# Side-chain edits in a nanobody designed against a Paracoccaceae ATP-binding protein

The target is an ATP-binding protein from Paracoccaceae, or one domain of it: MRDSFSVTFLASETEARERVCAVAQRLRRAGIATERAGEIELTLAEAVNNVVEHAYAGAAPGPVRLCCDLDGRRLGVRICDLGLALPEGRPPRGKAADLSCPRADLPEGGFGWFLIRAFASSVRYDRCRGRNVLALRFDL

The starting nanobody, numbered sequentially rather than by an antibody scheme, is: EVQLVESGGGQVETGGSLRLSCQASGSLFDLFSVAWFRQRPGKEREFVATIIISSSIKTYGSSVKGRFTISRDNAKSTVYLQMNSLKPEDTAVYYCYAMQDLSDSWGQGTQVTVSS

All structures and outcomes here are computed predictions, and none has been checked by experiment.

1. Predicted affinity after T50R+Y97H+D101E+S103N stands far below that of the starting design, which remains the reference. In the reference, Y97 lies against target L82 and hydrogen-bonds to target R131, while D101 and S103 bond to target strand residues S6, T8 and R65. T50 only grazes the surface, but arginine may crowd its site. The variant has no reliable modelled placement, so the cause stays open.

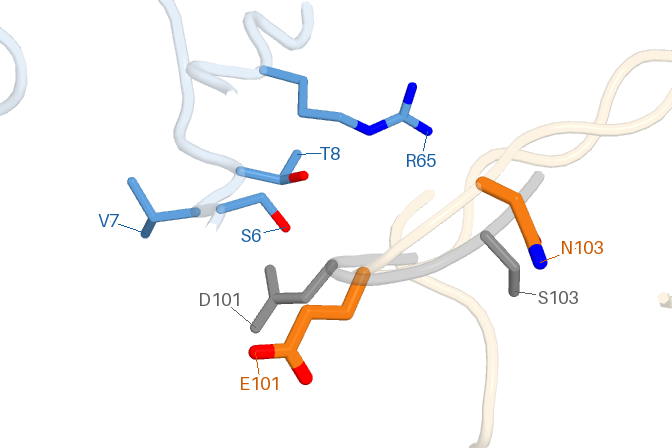
D101E+S103N is shown near target S6, T8 and R65, with old side chains gray, new ones orange and target residues blue. Only one of the repeated predictions is pictured each time, with dashes for its possible hydrogen bonds; only those that persist from model to model count as bonds in the text.

2. With Q100F+D101P, the binder may well bind more avidly, as computed, and this variant becomes the reference. Both positions keep their backbone hydrogen bonds, to target R65 and S6 respectively. Proline gives up the aspartate's bonds to target T8, while binder T50 settles against target P63. A stiffer CDR3 loop could repay the lost bonds, though neither edit is tested alone.

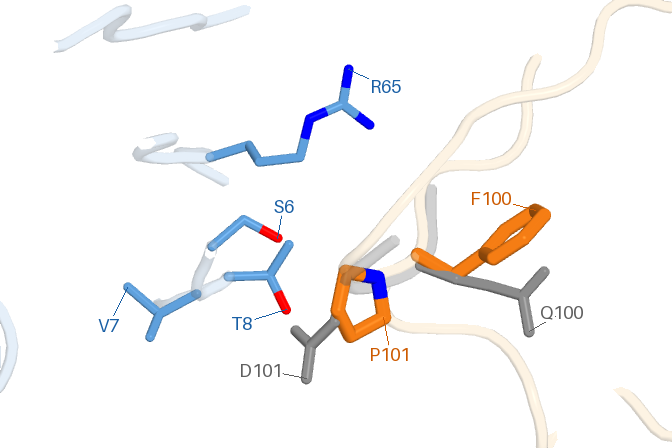
Q100F+D101P is shown beside target S6, T8 and R65.

3. With F32M+S33A+D104S in place, the binder is expected to bind far worse, and no dependable complex emerges. The edits remove an aromatic ring from target T8, F9 and P63, trim a neighbour of that proline, and delete the carboxylate that pairs with target R65 and R131. Lost packing and lost charge pairing are both plausible causes.

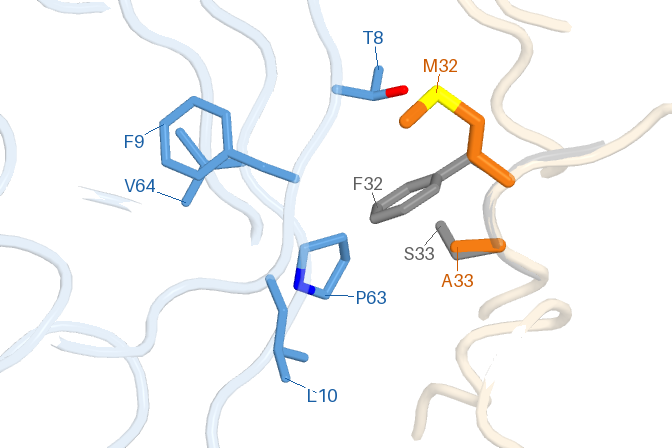
F32M+S33A is overlaid on the reference pose near target T8, F9 and P63.

4. Computed affinity after T59L+F100Y falls far below the reference's, with the binding geometry unresolved. Binder T59 rests on target Y56 and hydrogen-bonds to the backbone of target A60 and P61. Leucine lacks the hydroxyl suited to that loop. F100 bonds through its main chain, so T59L is the likelier cause, though unproven.

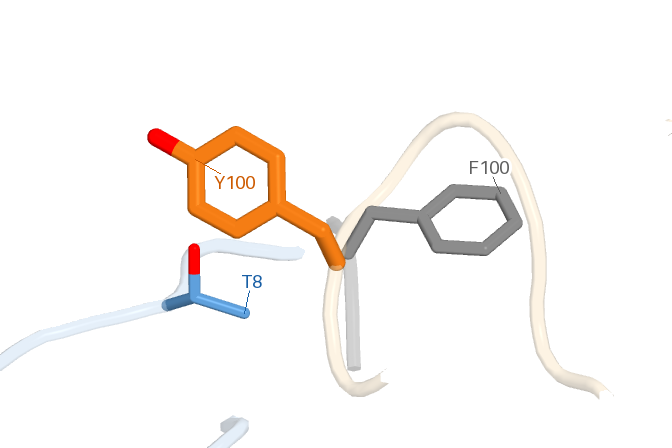
F100Y is overlaid on the reference pose beside target T8.

5. With V34M+K58P+L102T, the binder is predicted to bind more avidly, and all three edits carry forward. Position 34 has no persistent contact either way, position 58 still skims target A60, and T102 brushes target R65 as well as S6. Binder I57 even loses its packing against target L10. These contacts do not explain the gain.

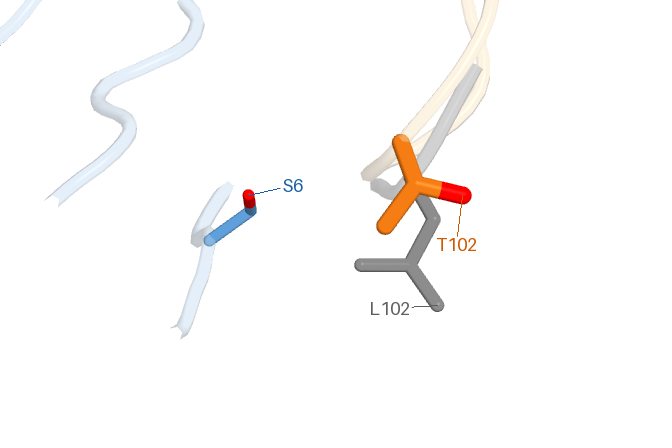
L102T is shown beside target S6.

6. Carrying S33A+T50Y+T102N+S103G, the binder plausibly binds far worse, by prediction. Y50 reaches target L82 as well as P63, but framework residues F37 and F47 lose that leucine, suggesting that the large ring displaces them. Binder A33 leaves target P63, and T59 loses its bond to target P61. New contacts from binder F32, R45 and Y97 evidently do not compensate.

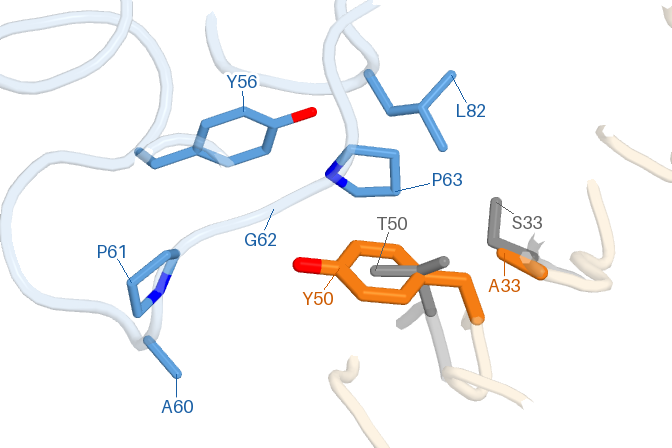
S33A+T50Y is shown among target Y56, P61, P63 and L82.

7. Modelled affinity after F32L+A35T+T50D+S103R lies far below that of the reference. The new contacts cannot be assigned with confidence. Leucine offers less surface than the ring covering target T8, F9 and P63, and aspartate would put a charge against that nonpolar proline. Either could be costly, as could added bulk near target L82 or a positive charge near target R65.

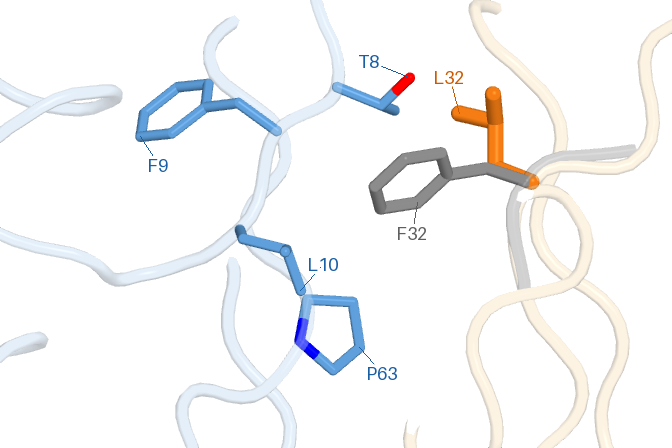
F32L is overlaid on the reference pose near target T8, F9 and P63.

8. With M34V+S55T+F100D+P101D, the binder may well bind less avidly, as modelled. Positions 34 and 55 stay off the interface. Both aspartates form hydrogen bonds to target T8, yet binder T50 and M99 lose their packing on target P63, and T59 loses its bond to target P61. The added polar bonds appear to be worth less than the fit around these prolines.

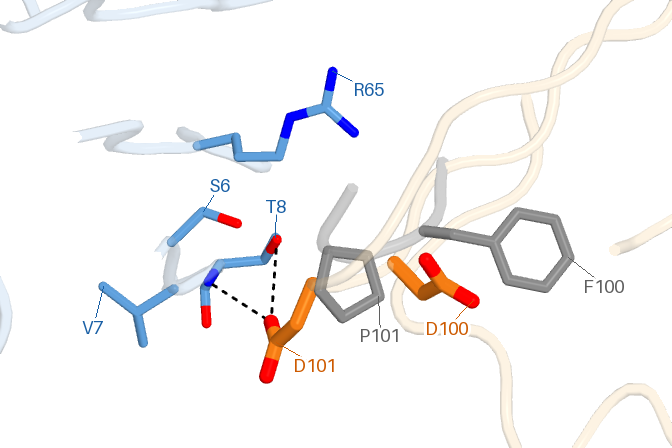
F100D+P101D is shown along target S6, V7, T8 and R65.

9. With F32R+S33N+P58L+T59D in place, the binder is expected to bind far worse, and its placement is uncertain. Charged residues replace both the ring beside target F9 and P63 and the threonine that bonds to target A60 and P61. The cost of stripping water from those charges may contribute, although the four edits cannot be separated.

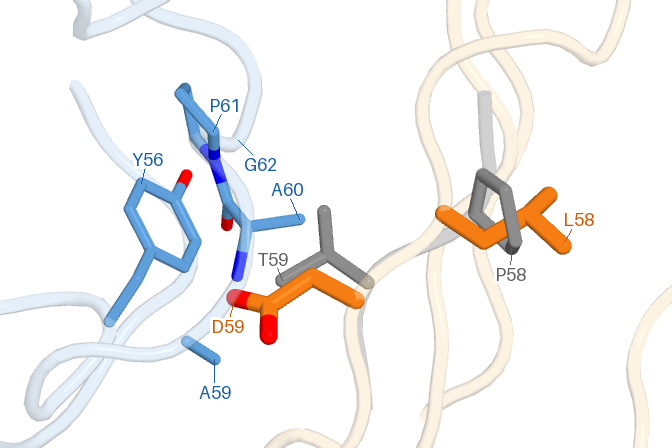
P58L+T59D is overlaid on the reference pose near target Y56, A60 and P61.

10. Predicted affinity after F29S+S33A+I52V+S55V stands above that of the reference, which this variant replaces. The smaller A33 and V52 both keep target P63, and V52 keeps target L10, which V55 now grazes. Position 29 remains out of contact. Binder M99 gains packing on target R65, and P101 a backbone bond to it. Compact nonpolar groups may seat this face better, and S33A, also present in variants 3 and 6, is evidently tolerable here.

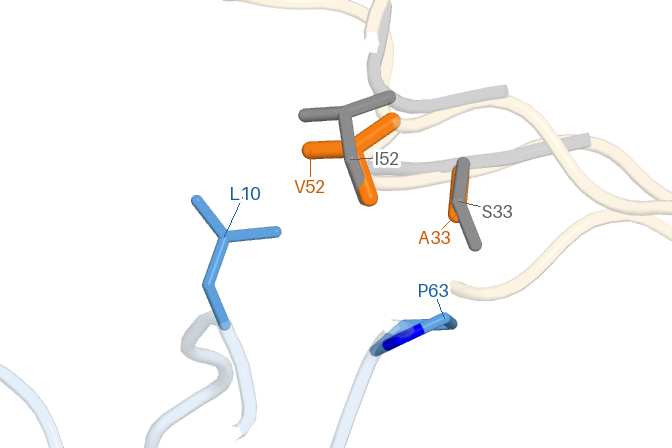
S33A+I52V is shown beside target L10 and P63.

11. With V52I+V55L+T59I+T102S, the binder is computed to bind far less avidly, and no trustworthy arrangement is found. I52 has served in earlier references, and positions 55 and 102 touch the target only lightly. Suspicion therefore falls on T59I, which keeps threonine's branching but removes the hydroxyl beside target A60 and P61, echoing variant 4.

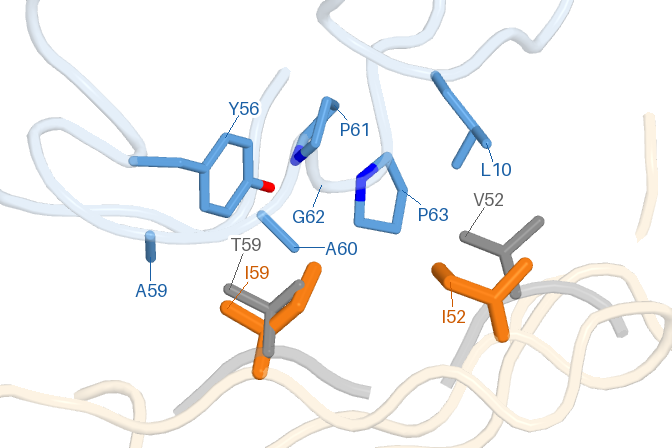
V52I+T59I is shown near target L10, Y56, A60, P61 and P63.

12. Carrying Y97R+F100K+S103E+D104I, the binder plausibly binds far worse, by prediction. With no secure pose, only the old contacts offer clues. Y97 lies against target L82 and R131, and D104 forms salt bridges with target R65 and R131. Removing that acid while adding positive charges probably suits this arginine-rich patch poorly, even with the new glutamate.

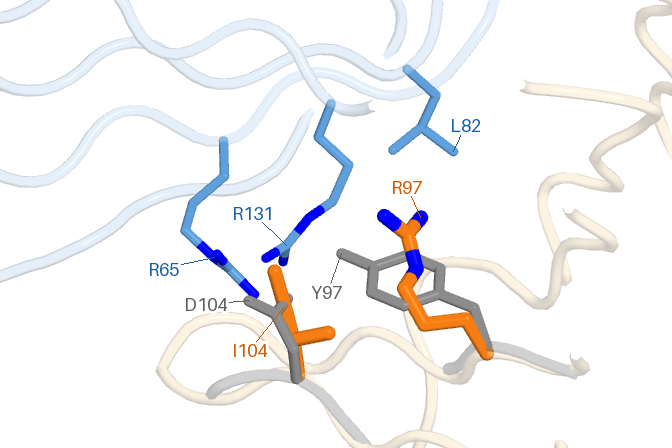
Y97R+D104I is overlaid on the reference pose near target R65, L82 and R131.

13. Computed affinity after T50S+Y97I+P101V sits far below the reference's, and the complex is poorly defined. Serine drops a methyl group beside target P63, isoleucine replaces the ring on target L82 and R131, and valine removes proline's constraint near target S6 and R65. Looser packing or a more mobile loop could account for the loss.

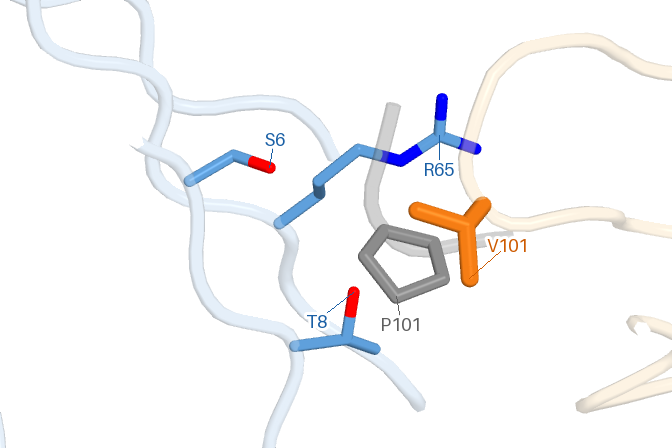
P101V is shown beside target S6, T8 and R65.

14. With Y97N+S103E, the binder may well bind far less avidly, as modelled. E103 keeps the backbone bond to target R65, whereas N97 loses the tyrosine's hold on target L82 and R131. Binder A33, F37 and M99 also lose packing on target P63, R131 and R65 respectively. This suggests that the ring supports the wider interface, although S103E may share responsibility.

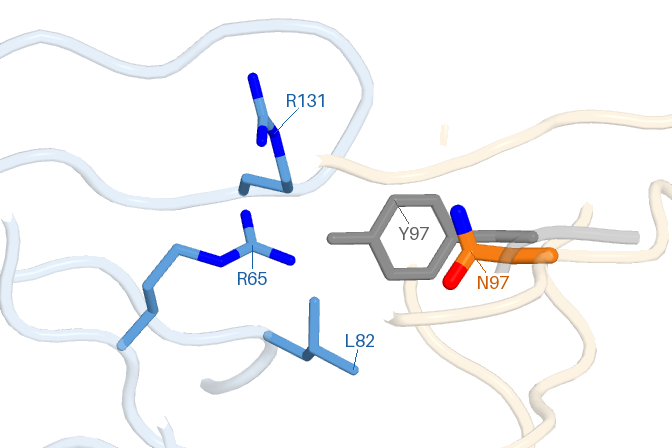
Y97N is shown near target R65, L82 and R131.

15. With F32W+V55L+Y97P+S103T in place, the binder is expected to bind far worse, and it takes up no convincing position. Tryptophan is aromatic but may be too large for the site at target T8, F9 and P63. Proline removes the ring facing target L82 and R131, and could also distort the binder's own strand.

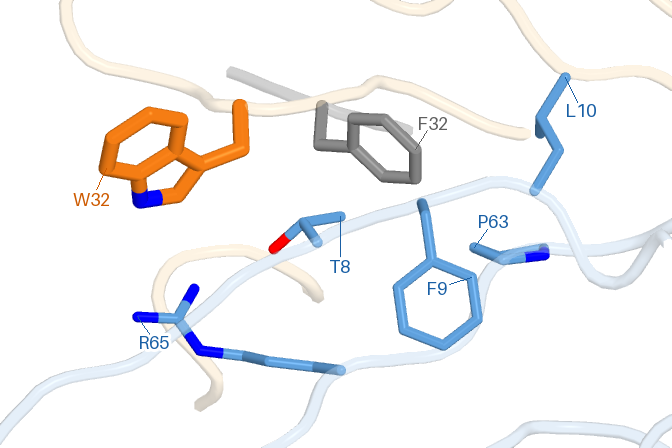
F32W is shown among target T8, F9, L10 and P63.

16. Predicted affinity after F32L+P101V+D104P stands far below that of the reference. The variant's contacts are uncertain, but it lacks the ring on target F9 and P63, the proline beside target S6, and the acid that pairs with target R65 and R131. Any of these losses could matter.

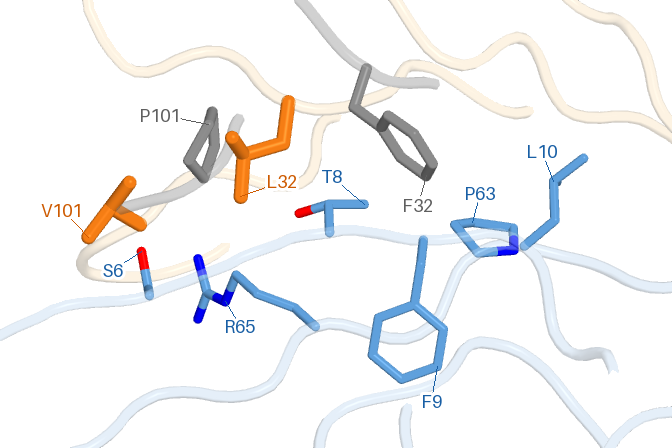
F32L+P101V is shown near target S6, F9, P63 and R65.

The best design overall is variant 10, which accumulates F29S+S33A+V34M+I52V+S55V+K58P+Q100F+D101P+L102T. Its interface is modelled with confidence, and it is predicted to bind far better than the start.

Its sequence is: EVQLVESGGGQVETGGSLRLSCQASGSLSDLFAMAWFRQRPGKEREFVATIVISVSIPTYGSSVKGRFTISRDNAKSTVYLQMNSLKPEDTAVYYCYAMFPTSDSWGQGTQVTVSS

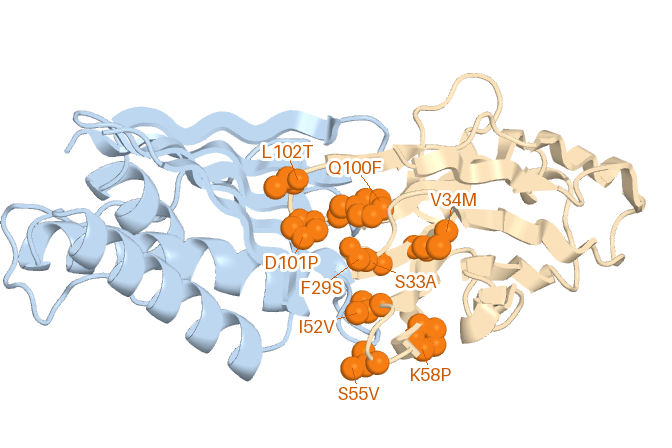
The final complex shows the target in pale blue and the binder in pale orange, with side chains that differ from the start as orange spheres.

On this target, the predictions favor close, mostly nonpolar packing around target P63 and L10. The binder supplies phenylalanine at 32, methionine at 99 and compact residues at 33, 50 and 52. Threonine at 59 offers a small hydrogen-bonding side chain to the backbone of target A60 and P61. Binder Y97, with framework F37, F47 and W106, provides aromatic cover around target L82 and R131. Acids meet the target's arginines, with binder D104 pairing with R65 and R131, and binder E44 with R127. The CDR3 backbone bonds to target S6 and R65, and the favored loop carries F100 with P101.

The predictions disfavor variants that replace binder F32, T59, Y97 or D104, put bulk or charge at 50, or gain hydrogen bonds at the expense of packing on target P63. Every variant altering T50 or S103 also fares poorly. Because all edits come in combination, these preferences for single positions remain inferences.